Student: This site on acyl carrier protein mixes greasy methionine, isoleucine and phenylalanine side chains with both acids and bases. How does a nanobody cover the grease and satisfy the charges? Here are the sequences, numbered sequentially along each chain.

Target: MPETIEERVLKVIAKTQRIPVETVTPQSSFEELGIDSMDSINILFDLESEFEVEIDDEQARHIRYVHEMIAGVTKLLEAKEKASQES

Starting nanobody: QVQLVESGGGLVQAGGSLRLSCTASGYSGVFRIMAWYRQAPGKERELVAAINSKGRAWYADSVKGRFTISRDNTKNTVSLQMDSLKPEDTAVYYCNAVTESPSGYGYDHFWGQGTQVTVSS

Computed backbone of the complex, before any changes:
Amino acid sequence: MPETIEERVLKVIAKTQRIPVETVTPQSSFEELGIDSMDSINILFDLESEFEVEIDDEQARHIRYVHEMIAGVTKLLEAKEKASQES
Amino acid sequence: QVQLVESGGGLVQAGGSLRLSCTASGYSGVFRIMAWYRQAPGKERELVAAINSKGRAWYADSVKGRFTISRDNTKNTVSLQMDSLKPEDTAVYYCNAVTESPSGYGYDHFWGQGTQVTVSS
């Protein structure tokens, strides 16, 4: 079975932060994971590469929880798929 | 031993421009991220701009549209072009370079000694 968007986001965060994947959950906060401003930017860049999307820096600025990243990426991918079906 | 040396700071009037440069020596690879931080008196150090090895740049909201970060991976140099400078941009600016830690966990950060930028009204 292919990995879910959630599973892929958790893996990107863990790989980018170079921490064990089991320590990252959708309920994790960036504060709890020790994710500072540079770390957040690092993760943003890697998510764009993983999912081949552009993530708006302004929208990403206010994300404090992993589940918010998952939701944001999911929404971008849904919009991308819908746009390709209508073209 | 990795060493980062900043240059280009100074005194400039509001509305003016400066270009900061930072060169890393003692490292043979390509840094994952190079960045500029700044720290004003009595304030915490803040990230101003960052750029990854592929050229994707990020900017703090307070400098977006006025500052431009760029890097040269072959020289391990990062630059910050600062236009339309304001008195609130006055700070010590620090170069930062980030590489993956050999331990397999986290990142190693290397810092310059800082360069003063003073913007007079």
């Amino acid at each position: 079975m292919p990995e879910t968007i959630e599973e892929r986001v958790l893996k990107v965060i863990a790989k980018t932060q170079r921490i064990p994947v089991e320590t990252v959950t959708p309920q994790s906060s960036f504060e709890e994971l020790g994710i500072d401003s540079m770390d957040s930017i690092n993760i943003l860049f890697d998510l764009e590469s993983e999912f081949e999307v552009e993530i708006d820096d302004e929208q990403a600025r206010h994300i404090r929880y992993v589940h918010e990243m998952i939701a944001g990426v999911t929404k971008l991918l849904e919009a991308k798929e819908k746009a390709s079906q209508e073209s | 031993q990795v060493q980062l040396v900043e240059s280009g700071g100074g005194l400039v009037q509001a509305g003016g421009s400066l270009r900061l440069s930072c060169t890393a020596s003692g490292y043979s690879g390509v840094f994952r991220i190079m960045a500029w931080y700044r720290q004003a008196p009595g304030k915490e150090r803040e990230l101003v701009a960052a750029i990854n090895s592929k050229g994707r740049a990020w900017y703090a909201d307070s400098v977006k549209g006025r500052f431009t970060i760029s890097r040269d991976n072959t020289k391990n140099t990062v630059s910050l072009q600062m236009d339309s400078l304001k008195p609130e941009d006055t700070a010590v600016y620090y170069c930062n370079a980030v590489t993956e830690s050999p331990s397999g966990y986290g990142y190693d950060h290397f810092w310059g000694q800082g360069t003063q930028v003073t913007v007079s009204s």

Tutor: Every structure and outcome here comes from computer prediction, with nothing measured. We compare each variant with the working design, the best so far.

Student: Imagine swapping arginine 56 to methionine, alanine 57 to arginine and glycine 106 to serine. Arg56 pairs with target Glu48 and Asp57, Ala57 grazes target Phe45, and Gly106's backbone bonds to target Arg18. How would affinity compare?

Tutor: It is predicted to be far lower. Met56 still lies against Phe45 but loses both salt bridges, which Arg57 doesn't replace. That lost charge pairing is the likely cause.

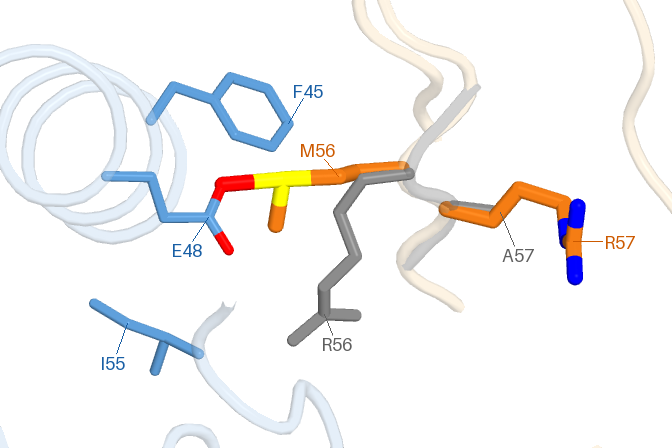
Arginine 56 to methionine and alanine 57 to arginine near target Phe45 and Glu48, with old side chains gray, new ones orange and target residues blue. These views use one predicted model apiece and draw its polar contacts as dashes; the description keeps to bonds found in a majority of the models.

Student: True or false: arginine 32 to glutamate, asparagine 52 to glutamine and serine 101 to proline would favor binding. Arg32 engages target Asn42 and Asp46, Asn52 meets target Phe45, and Ser101 has no steady partner.

Tutor: False; predicted binding is much weaker. Gln52 keeps its contact, but Glu32 holds nothing, plausibly repelled by Asp46.

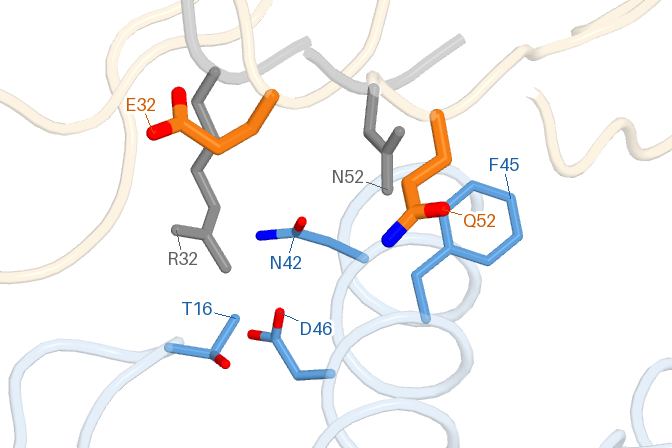
Arginine 32 to glutamate and asparagine 52 to glutamine, with target Asn42, Phe45 and Asp46.

Student: What do valine 30 to isoleucine, arginine 32 to histidine and histidine 109 to glutamine do? Val30 lacks a partner, Arg32 holds target Asn42 and Asp46, and His109 brushes target Met38.

Tutor: They raise predicted affinity, and all three enter the working design. His32 hydrogen-bonds to Asn42 and Asp46, and the binder's Glu100 gains a salt bridge with target Lys15. A compact polar ring may fit better here, though no swap is isolated.

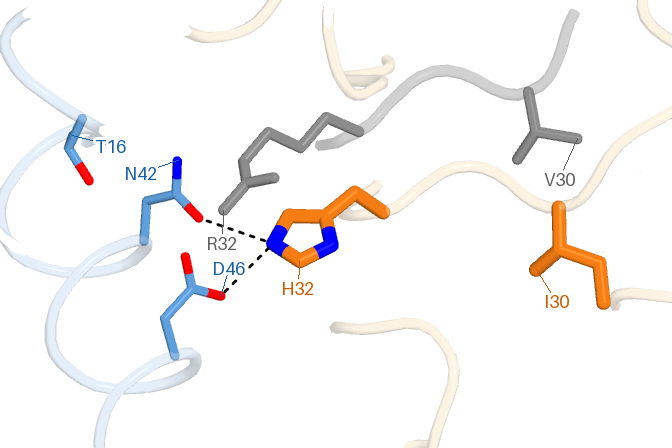
Arginine 32 to histidine and valine 30 to isoleucine, with target Asn42 and Asp46.

Student: Before I order arginine 56 to phenylalanine, glycine 104 to alanine and tyrosine 107 to phenylalanine, do they hurt? Arg56 has its two bridges and Gly104 skims target Lys15. Tyr107 rests against target Lys15, Thr16 and Asn42, bonding to Asp46 and, by its backbone, Arg18.

Tutor: Yes, predicted binding suffers badly, and no reliable complex emerges. Phenylalanine offers neither arginine's charge nor tyrosine's hydroxyl, and either loss could matter.

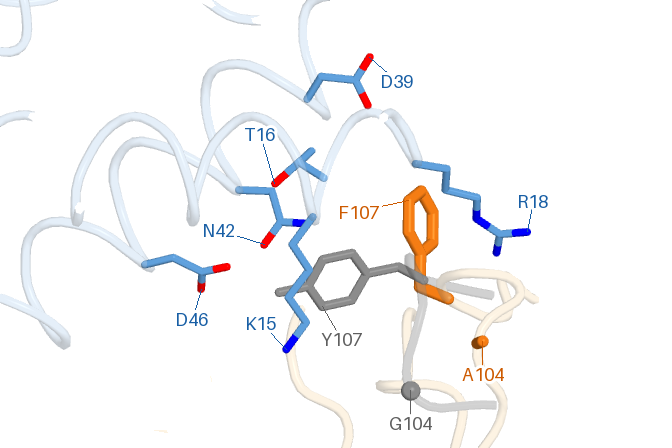
Tyrosine 107 to phenylalanine and glycine 104 to alanine, overlaid on the earlier pose near target Lys15 and Asp46.

Student: Picture isoleucine 33 to valine, isoleucine 51 to valine and tyrosine 107 to histidine. Ile33 covers target Met38, Asn42 and Phe45, Ile51 grazes Phe45, and Tyr107 spans target Lys15 to Asp46. How does affinity compare?

Tutor: Modelled affinity is far lower. His107 makes only glancing contacts, and both Val33's contact and His32's bond with Asn42 disappear. The smaller side chains probably fall short.

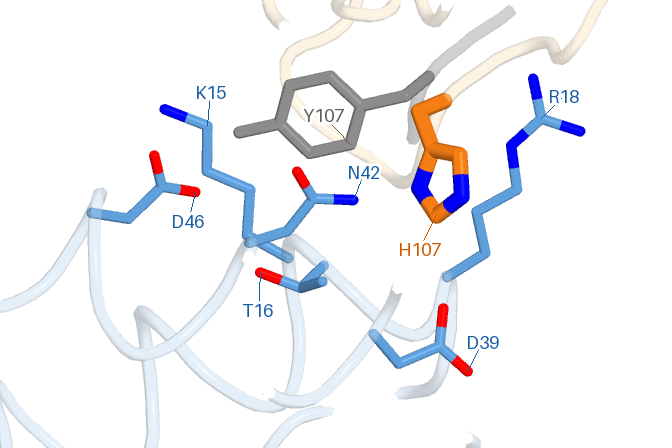
Tyrosine 107 to histidine, with target Thr16, Arg18 and Asn42.

Student: True or false: asparagine 52 to leucine, tryptophan 58 to tyrosine and tyrosine 105 to leucine would help. Asn52 touches target Phe45, Trp58 covers target Ile41, Phe45 and Asp57, and Tyr105 brushes target Arg18.

Tutor: False; the prediction is much worse, with no trustworthy placement. This greasy patch may need tryptophan's broad ring, but the blame could be shared.

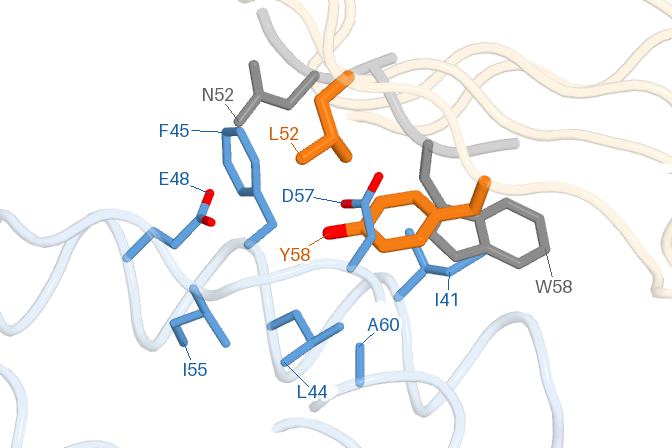
Tryptophan 58 to tyrosine and asparagine 52 to leucine, with target Ile41, Phe45 and Asp57.

Student: What about glutamate 100 to aspartate, glycine 104 to aspartate and tyrosine 105 to glutamate? Glu100 pairs with target Lys15, while the others only skim target Lys15 and Arg18.

Tutor: Predicted affinity rises, so these join the working design. Asp100 and Asp104 both bridge to Lys15, and Glu105's backbone bonds to Arg18. An acidic loop plausibly suits this basic corner.

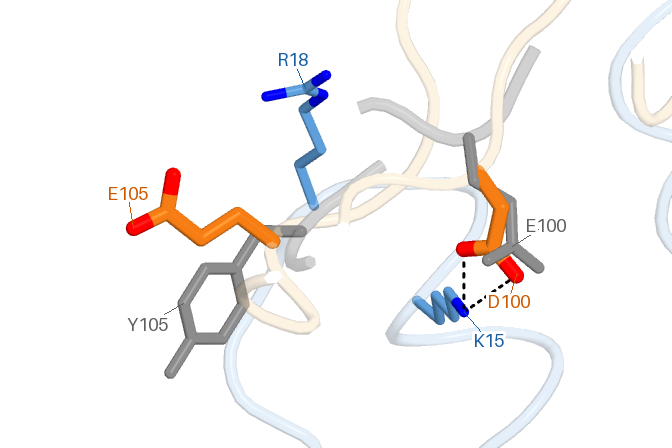
Tyrosine 105 to glutamate and glutamate 100 to aspartate, with target Lys15 and Arg18.

Student: Would ordering histidine 32 to tyrosine with tyrosine 107 to glutamine hurt? Both old residues contact target Asn42 and Asp46.

Tutor: Yes, severely, in the prediction. Tyr32 still bonds to Asp46, but Gln107 finds no partner, and binder Asp100 and Glu105 lose their hold. The ring at 107 may anchor the whole CDR3 loop.

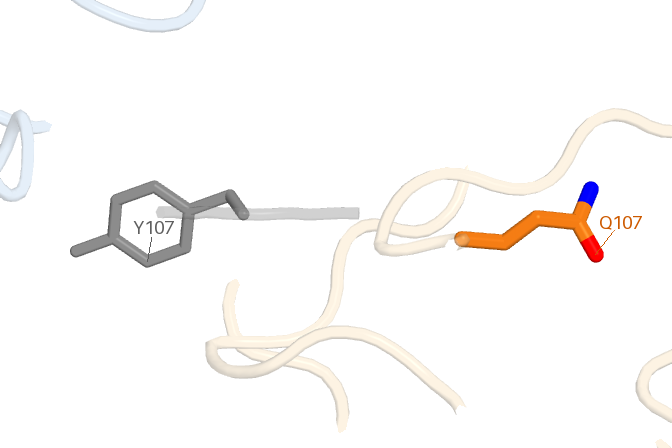
Tyrosine 107 to glutamine, with the old binder laid onto the new pose.

Student: Suppose we swap alanine 57 to asparagine and tyrosine 107 to serine. Ala57 grazes target Phe45 and Asp57, and Tyr107 reaches from target Lys15 to Asp46. Where does affinity land?

Tutor: Far lower, as modelled. Ser107 loses contact, and the loop's links to Lys15 and Arg18 go too. A hydroxyl without the ring's reach seems insufficient.

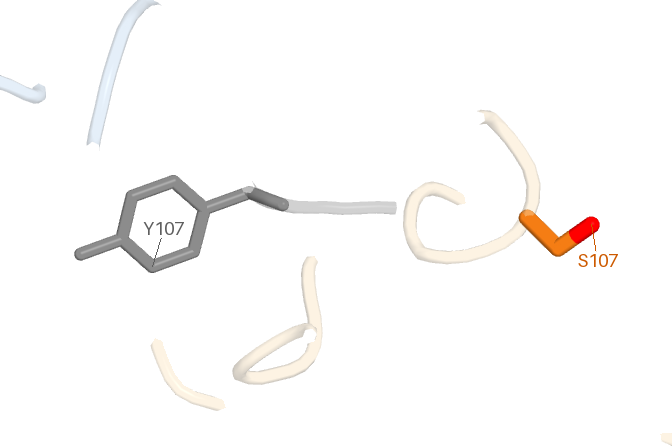
Tyrosine 107 to serine, with the old binder laid onto the new pose.

Student: True or false: reverting histidine 32 to arginine, aspartate 100 to glutamate and glutamine 109 to histidine favors binding. His32 bonds to target Asn42 and Asp46, Asp100 pairs with target Lys15, and Gln109 brushes target Met38.

Tutor: False; computed binding weakens sharply. Arg32 and Glu100 form salt bridges, but the Asn42 bond goes, and binder Asp104 and Tyr107 lose Lys15. The longer side chains may unsettle the loop.

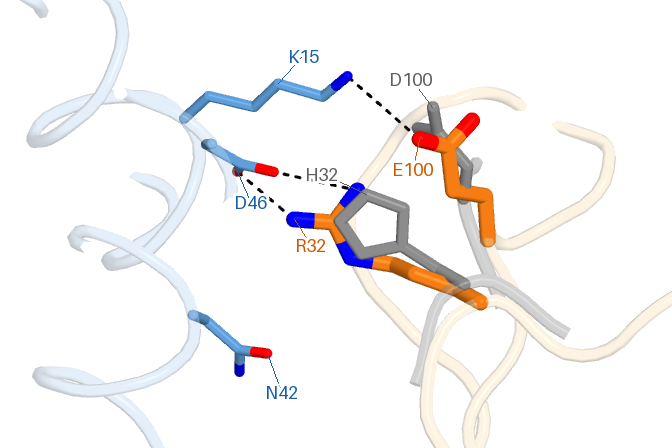
Histidine 32 to arginine and aspartate 100 to glutamate, with target Lys15, Asn42 and Asp46.

Student: What do alanine 50 to serine and glycine 106 to serine do? Ala50 lightly meets target Ile41 and Phe45, and Gly106 skims target Lys15 and Arg18.

Tutor: They lower predicted affinity steeply, leaving the pose uncertain. Such light contacts don't explain it. Perhaps the hydroxyl at 50 suits the grease poorly, or the loop needs glycine's flexibility.

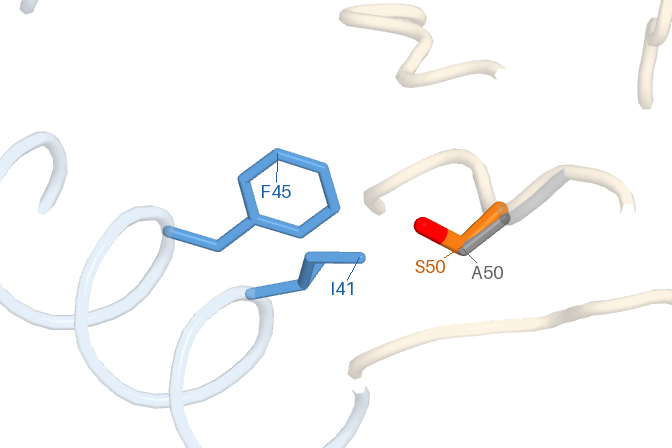
Alanine 50 to serine, with target Ile41 and Phe45.

Student: Before I order isoleucine 51 to tyrosine, arginine 56 to tyrosine and glutamate 105 to arginine, is there harm? Ile51 grazes target Phe45, Arg56 bridges target Glu48 and Asp57, and Glu105's backbone holds target Arg18.

Tutor: Yes, a large predicted loss, with no dependable docking. Tyrosine cannot form those bridges, and Arg105 would bring positive charge toward the basic corner. Both are plausible causes.

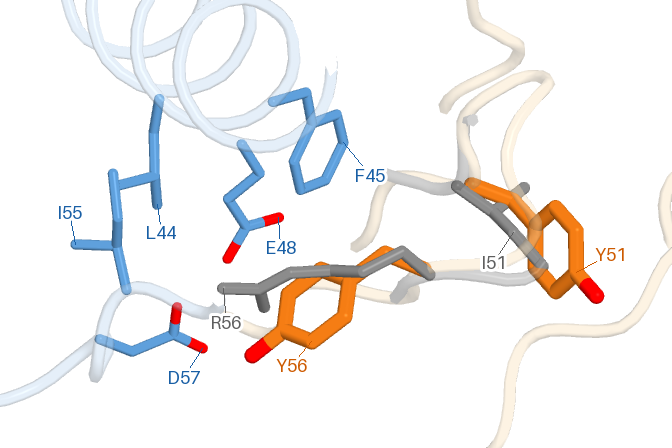
Arginine 56 to tyrosine and isoleucine 51 to tyrosine, overlaid on the earlier pose near target Phe45, Glu48 and Asp57.

Student: Imagine tryptophan 58 to serine and tyrosine 107 to valine. The old rings lie over target Ile41 and Phe45, and Lys15 and Thr16, respectively. How would affinity compare?

Tutor: Expected affinity is far lower, and no convincing complex forms. Removing both rings presumably sacrifices too much buried surface.

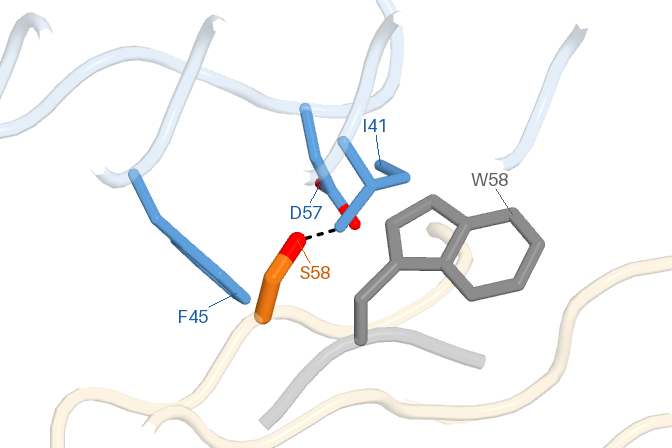
Tryptophan 58 to serine, with target Ile41, Phe45 and Asp57.

Student: True or false: asparagine 96 to isoleucine and aspartate 104 to glycine favor binding. Asn96 brushes target Met38, and Asp104 pairs with target Lys15.

Tutor: True, as predicted, and both enter the working design. Ile96 has no steady target contact, Gly104 gives up the bridge, and Glu105's backbone bond disappears. The contacts don't explain the gain, but that second bridge to Lys15 looks dispensable.

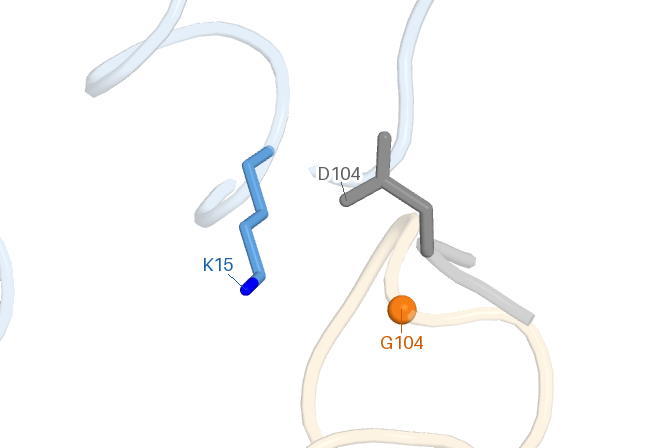
Aspartate 104 to glycine, with target Lys15.

Student: What do asparagine 52 to methionine and alanine 57 to methionine do? Asn52 rests against target Phe45, which Ala57 grazes.

Tutor: They lower predicted affinity, though not drastically. The contacts are essentially unchanged, so the cause is unclear; the extra grease finds no new partner.

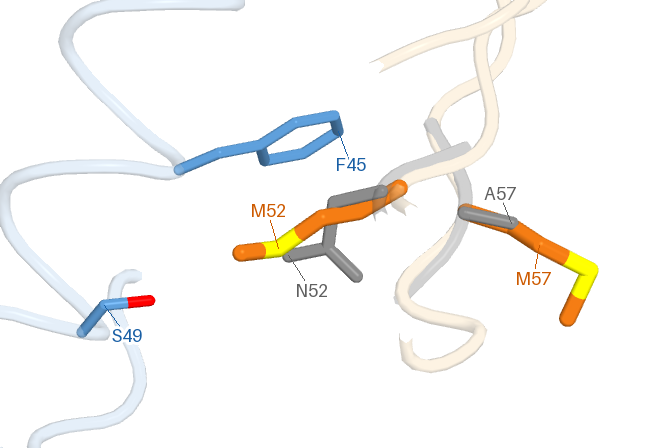
Asparagine 52 to methionine and alanine 57 to methionine, with target Phe45 and Ser49.

Student: Would ordering arginine 56 to valine, alanine 57 to glycine and tyrosine 107 to serine hurt? Arg56 holds target Glu48 and Asp57, Ala57 skims target Phe45, and Tyr107 spans target Lys15 to Asp46.

Tutor: Yes, modelled binding suffers greatly, and the placement is unreliable. Two apparent anchors go at once.

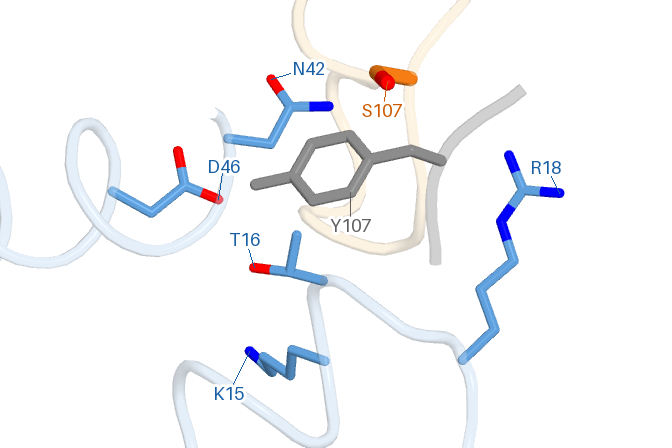
Tyrosine 107 to serine, with target Lys15, Thr16, Arg18, Asn42 and Asp46.

Student: Which design is best overall?

Tutor: The one carrying Ile30, His32, Ile96, Asp100, Glu105 and Gln109. Its interface is confidently modelled, and it is predicted to bind far better than the start.

Final nanobody: QVQLVESGGGLVQAGGSLRLSCTASGYSGIFHIMAWYRQAPGKERELVAAINSKGRAWYADSVKGRFTISRDNTKNTVSLQMDSLKPEDTAVYYCIAVTDSPSGEGYDQFWGQGTQVTVSS

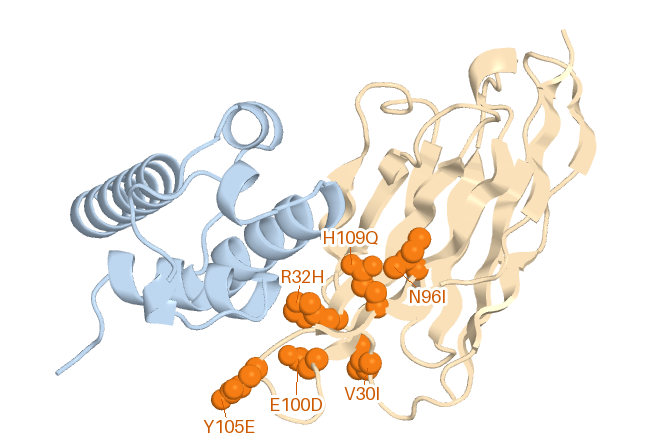
The final complex, with the target pale blue, the binder pale orange and side chains that differ from the start as orange spheres.

Student: So what does this target want?

Tutor: The predictions favor covering target Met38, Ile41 and Phe45 with the binder's Ile33, Tyr37, Leu47, Ala50 and broad Trp58. Around that core, they favor Arg56 against target Glu48 and Asp57, His32 bonding to target Asn42 and Asp46, and Tyr107 reaching from target Lys15 to Asp46. The binder's acidic Asp100 and Asp108 answer target Lys15 and Arg18.

They disfavor removing the charge at binder position 56, shrinking the rings at 58 or 107, an acid at 32, a base at 105, and extra bulk at 52 or 57. Since the swaps come in groups, each single-position preference remains an inference.